Engineer: How does a minibinder hold a site where greasy side chains lie among arginines, glutamates and exposed backbone? That is the problem posed by this HTH TetR-type domain-containing protein from Burkholderiaceae.

The target sequence is: MSEGKKLRRPPEGGYARGDETRRKIVEAAIGLFGQHGFDGASTRDIAARAGVNAPALQYYFENKEGLYRACAESIADESWHAFEPAVLRARKALADNAGTEALIDAFIDIQAAVADRTFVKRHEPDQRLFFAREQGGGEPEIGSEILRKRVRTPLNDINVELLERITGMPARDPLTVVRMFSLYGQFLLFFIARRSTLSMLGWDDIDAAKAEFLKSSIAEQTRVLLRHWNRERGAGNRSG

The 73-residue starting binder is: SKEKRYDFLEPARIIAELNGLKEALELVNKVEELMDSDDPEKRKQAEEYLDKLIHLLAEEYAPFFYFRSIMIS

Analyst: It has to cover the nonpolar surface while giving polar groups partners. Every structure and binding outcome here is computed rather than measured. Each variant makes substitutions in the parent, meaning the best binder so far.

Engineer: What does Tyr61Glu/Ser73Val do?

Analyst: It is predicted to diminish binding, so the parent stays. Tyr61 grazes the target around Phe191 and Arg194, whereas glutamate brushes only Phe191, and binder Glu60 loses its salt bridge to target Arg194. The backbone hydrogen bond from position 73 moves from target Gln135 to Arg152.

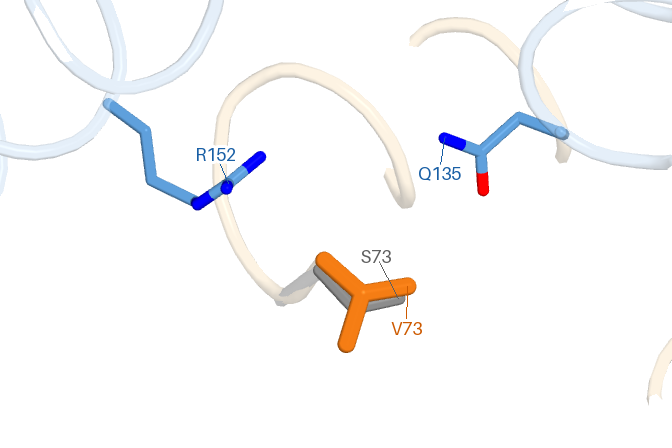
Ser73Val is shown near target Gln135 and Arg152, with the old side chain gray, the new one orange and target residues blue. The close-ups each come from a single predicted structure, whose polar contacts are dashed; only those that persist from model to model count as bonds in the text.

Engineer: And Pro11Val/Gln45Arg/Arg68Met?

Analyst: This variant is predicted to boost binding and becomes the parent. Positions 11 and 45 make no lasting target contact. Met68 still lies against target Gln135, without arginine's hydrogen bond, while binder Lys4 gains a salt bridge and hydrogen bond to target Glu134. Those may supply the benefit, but no single substitution can take the credit.

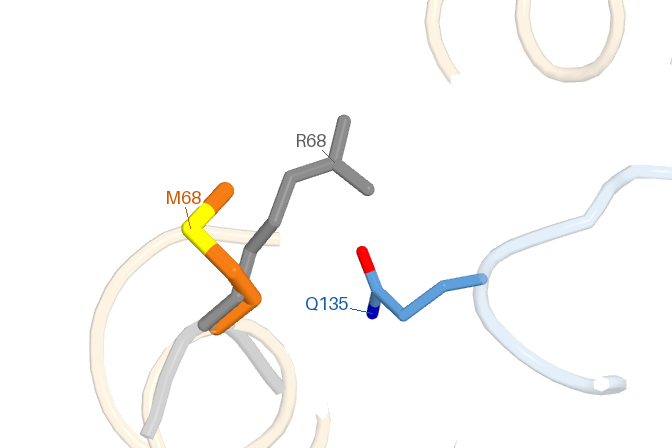
Arg68Met is shown beside target Gln135.

Engineer: How does Leu50Asn/Phe64Val fare?

Analyst: The pair is predicted to boost binding and is carried forward. Val64, in the fourth helix, keeps phenylalanine's contacts with target Phe191 and Ile192 but no longer reaches Leu188. Asn50 skims target Gly136, where leucine had no steady contact. These changes don't explain the gain.

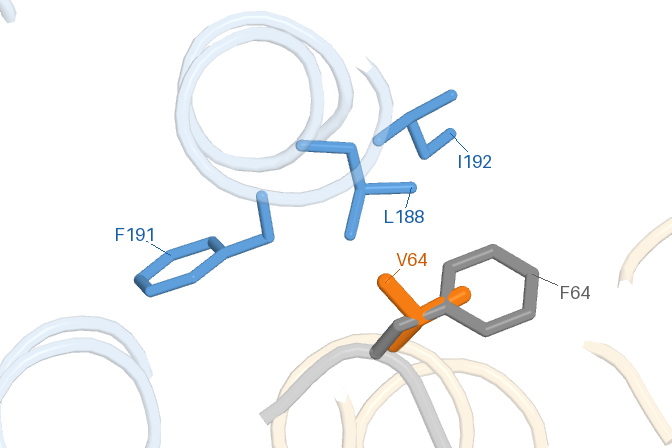
Phe64Val appears with target Leu188, Phe191 and Ile192.

Engineer: What about His55Leu/Met71Arg?

Analyst: Binding is predicted to diminish. Leucine cannot make His55's hydrogen bond to the backbone of target Gln35. Arg71 keeps methionine's contacts with target Leu155 and Tyr184 and hydrogen-bonds to Asn156, but a charge among such greasy neighbors may be costly.

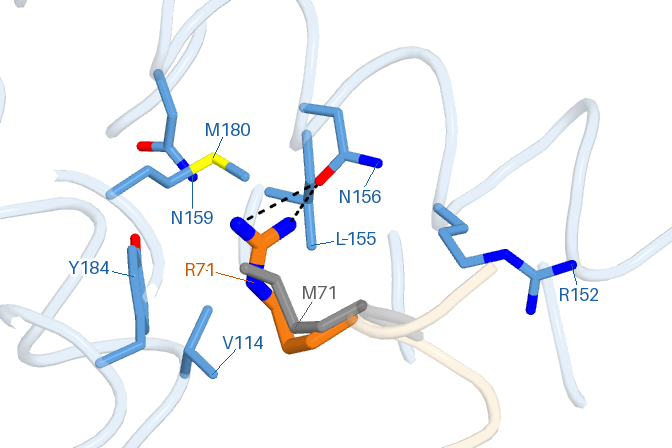
Met71Arg is shown among target Leu155, Asn156 and Tyr184.

Engineer: And Ile54Leu/Phe65Met?

Analyst: Together they are predicted to diminish binding. Position 54 still meets target Ala132 and Arg133, and position 65 still meets target Ala132 and Gln135, so the contacts offer no clear cause.

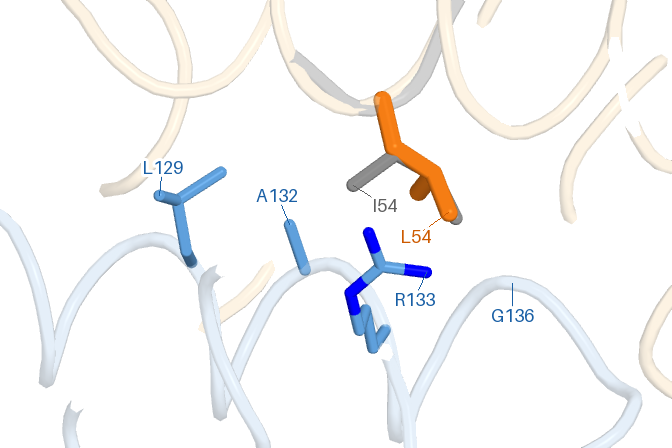
Ile54Leu appears beside target Ala132 and Arg133.

Engineer: What happens with Asn19Asp/Val64Leu?

Analyst: Predicted binding is about unchanged, and the parent stays. Like asparagine, Asp19 hydrogen-bonds to the target backbone at Arg194 and Arg195, though it trades the bond to Ile192 for bonding to Ser196. Leu64 covers the same target residues as valine. Both seem to preserve the old roles.

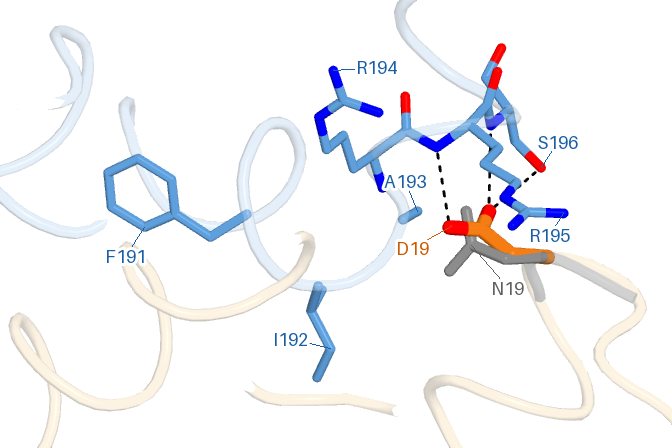
Asn19Asp is shown along target Phe191 through Ser196.

Engineer: How about Phe8Tyr/Ile14Ala?

Analyst: Binding is predicted to hold level, so neither is kept. In the first helix, Tyr8 rests against target Gln135 and Gly136 as phenylalanine does, suggesting that either ring serves. Ile14 only grazes target Ile192, so alanine probably gives up little.

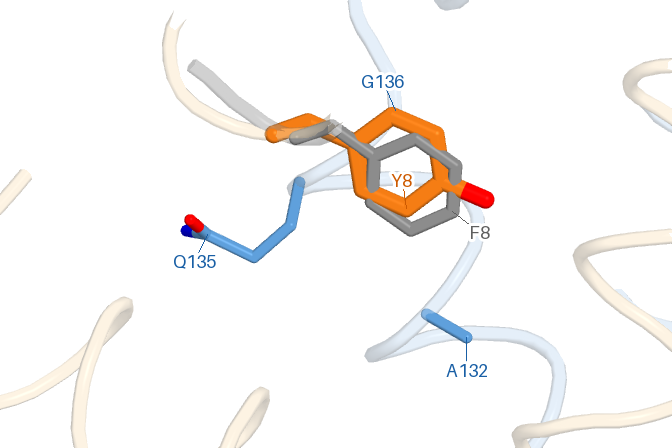
Phe8Tyr appears with target Ala132, Gln135 and Gly136.

Engineer: And Asn19Lys/Ser73Asp?

Analyst: That pair is predicted to diminish binding sharply. Lys19 loses asparagine's hydrogen bonds to the target backbone at Ile192, Arg194 and Arg195, and brings positive charge toward those arginines. This plausibly outweighs the salt bridge that Asp73, replacing a loosely engaged serine, forms with target Arg152.

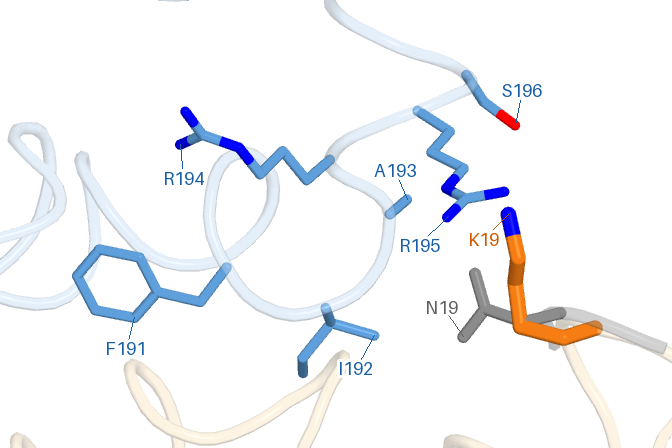
Asn19Lys is shown near target Ile192, Arg194 and Arg195.

Engineer: What does Lys4Glu/Tyr66Trp do?

Analyst: Predicted binding diminishes greatly. Reversing the charge at position 4 removes the salt bridge to target Glu134 and hydrogen bond to Ser144, and puts an acid near target Glu141, where repulsion is likely. Trp66 still touches target Ser79 but loses tyrosine's hydrogen bond to it, along with the contact to target His123. Either substitution could be responsible.

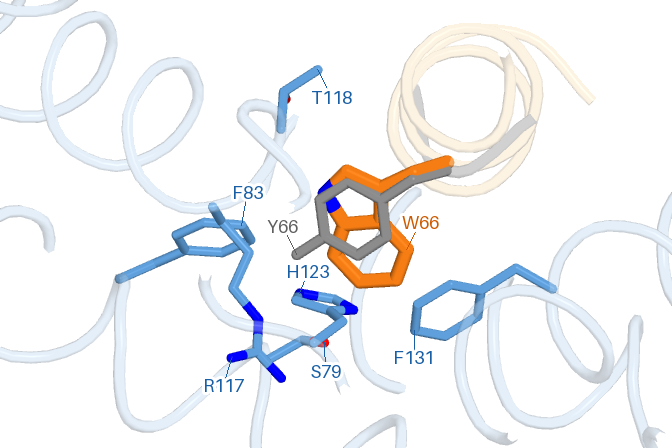
Tyr66Trp appears among target Ser79, Arg117, His123 and Phe131.

Engineer: What about Phe65Pro/Phe67Tyr?

Analyst: It is predicted to diminish binding. Pro65 retains contact with target Ala132 and Gln135, but proline lacks a backbone amide hydrogen and may strain the helix. Tyr67 keeps target Leu188 and loses Tyr184, perhaps because the added hydroxyl fits poorly.

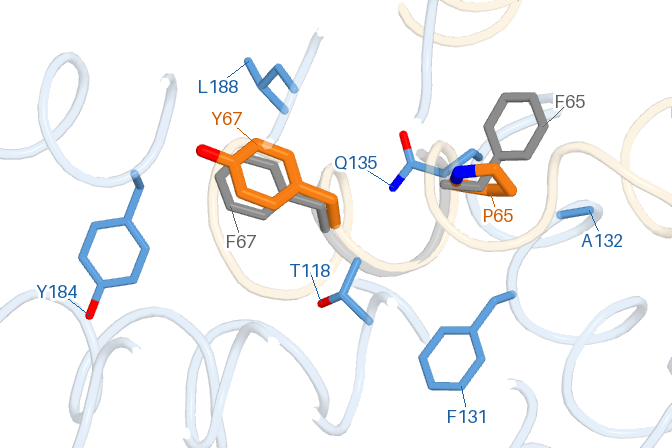
Phe65Pro and Phe67Tyr are shown with target Ala132, Gln135, Tyr184 and Leu188.

Engineer: And Phe8Asp/Glu60Tyr?

Analyst: Binding is predicted to diminish steeply. Tyr60 settles against target Arg194, which glutamate hardly reaches, but Asp8 loses the ring's hold on target Gln135 and Gly136. Binder Lys4 also loses contacts with target Glu134, so the ring may help seat the first helix.

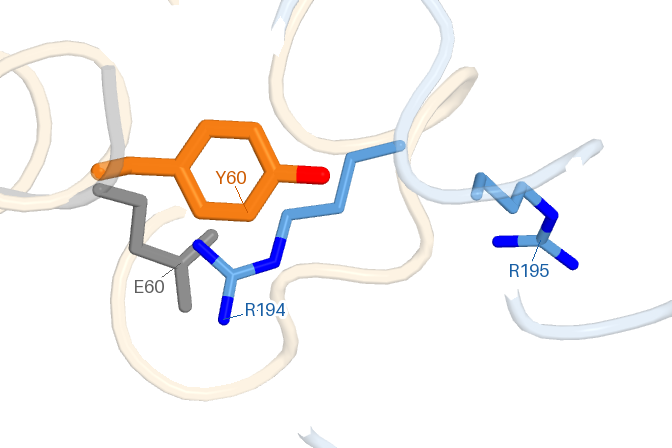
Glu60Tyr appears beside target Arg194 and Arg195.

Engineer: How does Met71Tyr/Ile72Trp fare?

Analyst: These substitutions are predicted to diminish binding. Tyr71 adds contact with target Val114, and Trp72 engages target Phe181 more fully than isoleucine. However, the hydrogen bonds from position 71's backbone to target Asn156 and from binder Ser69 to target Glu134 disappear. The extra bulk may disturb the polar fit.

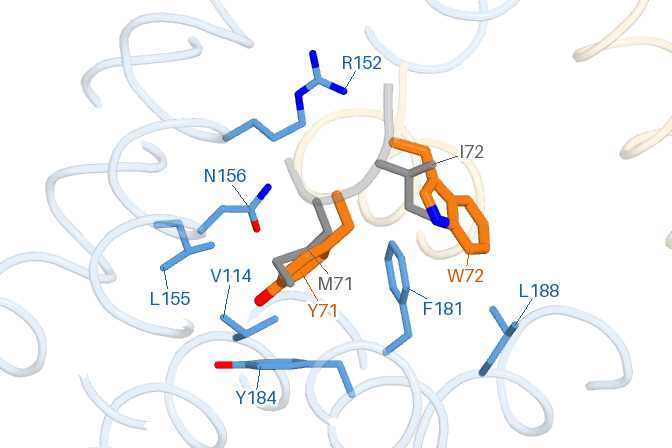
Met71Tyr and Ile72Trp are shown with target Val114, Asn156, Phe181 and Tyr184.

Engineer: What happens with Leu18Met/Ser69Arg/Ile70Asn?

Analyst: The combination is predicted to diminish binding severely. Met18 loses leucine's contact with target Ile192, and Asn70 loses isoleucine's with target Val151. Arg69 reaches target Ser79 but abandons serine's hydrogen bonds to target Glu134, Gln135 and Arg152. Both nonpolar and polar losses probably contribute.

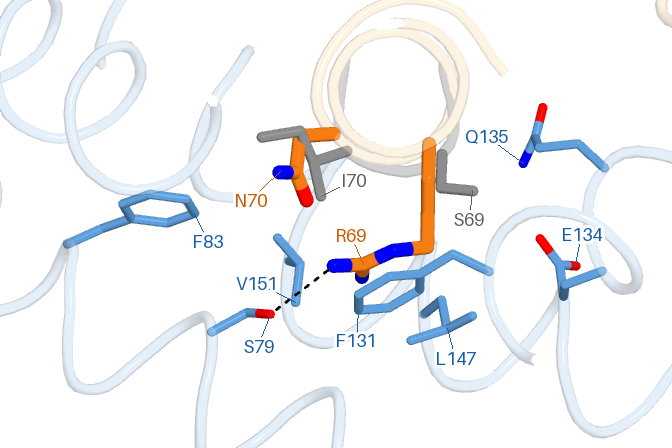
Ser69Arg and Ile70Asn appear among target Ser79, Phe83, Glu134 and Val151.

Engineer: And Phe8Val/Asp51Phe/Glu59Met?

Analyst: Predicted binding diminishes by a wide margin. Asp51's salt bridge to target Arg133 goes, as do Glu59's to target Lys121 and Arg128, and Val8 falls short of target Gly136. New contacts, including Phe51 with target His36 and Met59 with target Pro125, apparently cannot compensate.

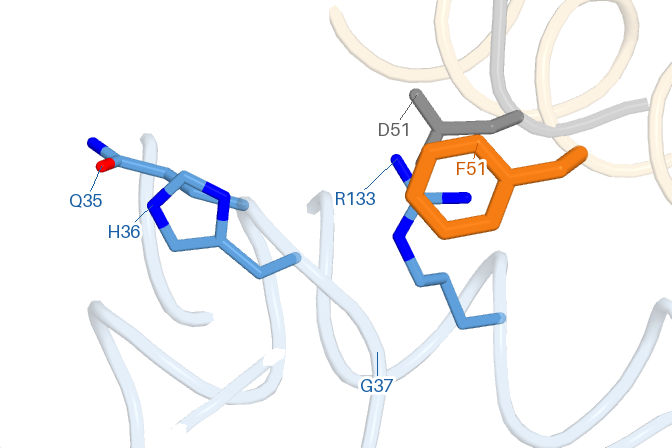
Asp51Phe is shown near target His36 and Arg133.

Engineer: What about Phe8Asp/Met71Asn?

Analyst: It is predicted to diminish binding strongly, and the binder shifts on the target. Asp8 keeps only target Gly136, while Asn71 loses methionine's contacts with target Leu155, Asn156 and Tyr184. Short polar side chains seem poor replacements for these hydrophobic ones.

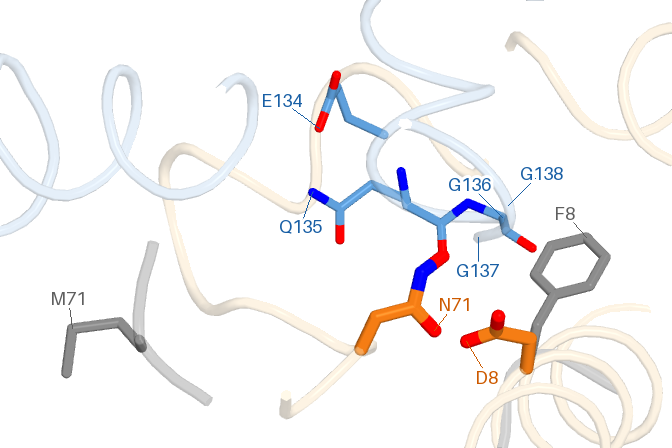
Phe8Asp and Met71Asn are shown with target Glu134 through Gly138, the old binder overlaid on the new pose.

Engineer: How about Tyr66Ile/Met71Arg/Ser73Thr?

Analyst: Binding is predicted to diminish. Ile66 touches target Thr118 but gives up Arg117 and the hydrogen bond to Ser79, and Arg71 loses target Leu155. Those losses seem likelier causes than Thr73, which, like serine, scarcely meets the target.

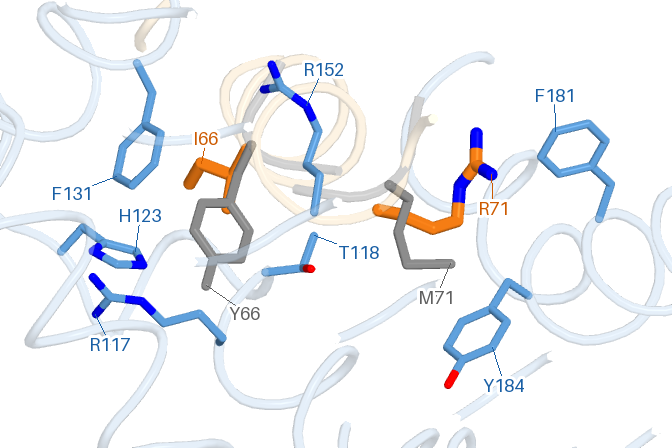
Tyr66Ile and Met71Arg appear with target Arg117, Thr118, Phe131 and Tyr184.

Engineer: And Arg5Ile/Pro63Thr?

Analyst: This variant is predicted to diminish binding. Thr63 keeps proline's contacts with target Thr118 and Phe191, but Ile5 cannot replace arginine's hydrogen bond to the backbone of target Gly136. Binder Ser1 and Lys4 also let go of target Gly137, suggesting a looser amino terminus.

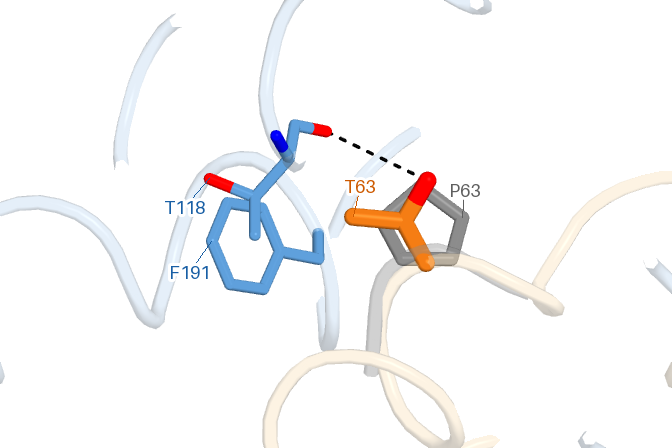
Pro63Thr is shown with target Thr118 and Phe191.

Engineer: What does Ser1Asp/Phe8Pro/Ser69Thr do?

Analyst: Predicted binding diminishes sharply. Asp1 loses the backbone hydrogen bond to target Gly137, Pro8 loses target Gln135, and Thr69 lacks serine's bond to target Glu134. Binder Lys4's salt bridge goes too, possibly because proline distorts the first helix.

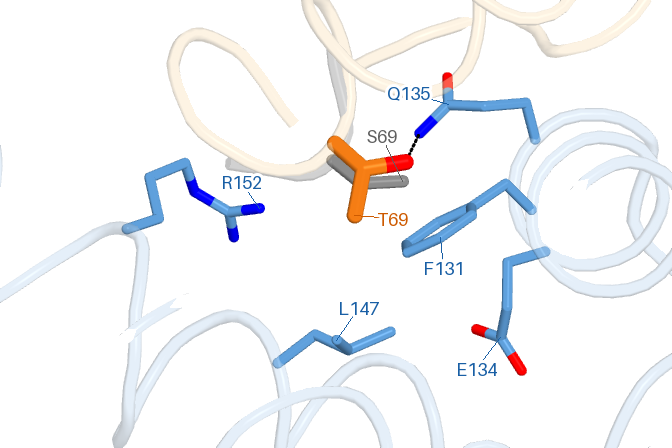
Ser69Thr appears among target Phe131, Glu134, Gln135 and Leu147.

Engineer: Which design comes out best overall?

Analyst: The one carrying Pro11Val/Gln45Arg/Leu50Asn/Phe64Val/Arg68Met, a combination predicted to boost binding over the start, with a confidently modelled interface.

Its sequence is: SKEKRYDFLEVARIIAELNGLKEALELVNKVEELMDSDDPEKRKRAEEYNDKLIHLLAEEYAPVFYFMSIMIS

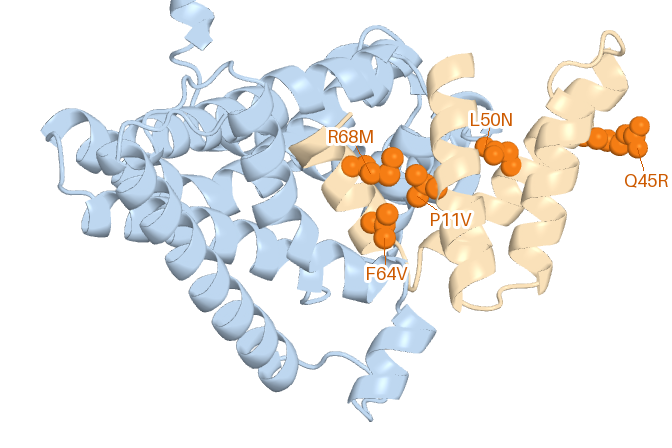
The whole final complex is shown with the target pale blue, the binder pale orange and side chains that differ from the start as orange spheres.

Engineer: So what does this target want from a binder?

Analyst: Substitutions come in groups here, so individual preferences are inferences. The predictions favor a largely hydrophobic fourth helix, with Phe67 against target Tyr184 and Leu188, Ile70 against target Phe83 and Val151, and flexible Met71 against target Leu155. Valine or leucine suffices at binder position 64. Within that helix, Tyr66 offers a hydroxyl to target Ser79, and small Ser69 bonds to target Glu134 and Gln135.

Around this core, they favor an aromatic ring at binder position 8, positive Lys4 by target Glu134, and acids at positions 51 and 59 facing target Arg133 and Arg128. Binder Arg5, His55 and an asparagine or aspartate at 19 supply hydrogen bonds to the target backbone.

They disfavor variants that put like charges together, remove the ring at binder position 8, introduce proline at 8 or 65, or replace Met71 with a charged, short polar or aromatic side chain. Extra bulk that comes at the cost of hydrogen bonds or salt bridges is also predicted to be a poor trade.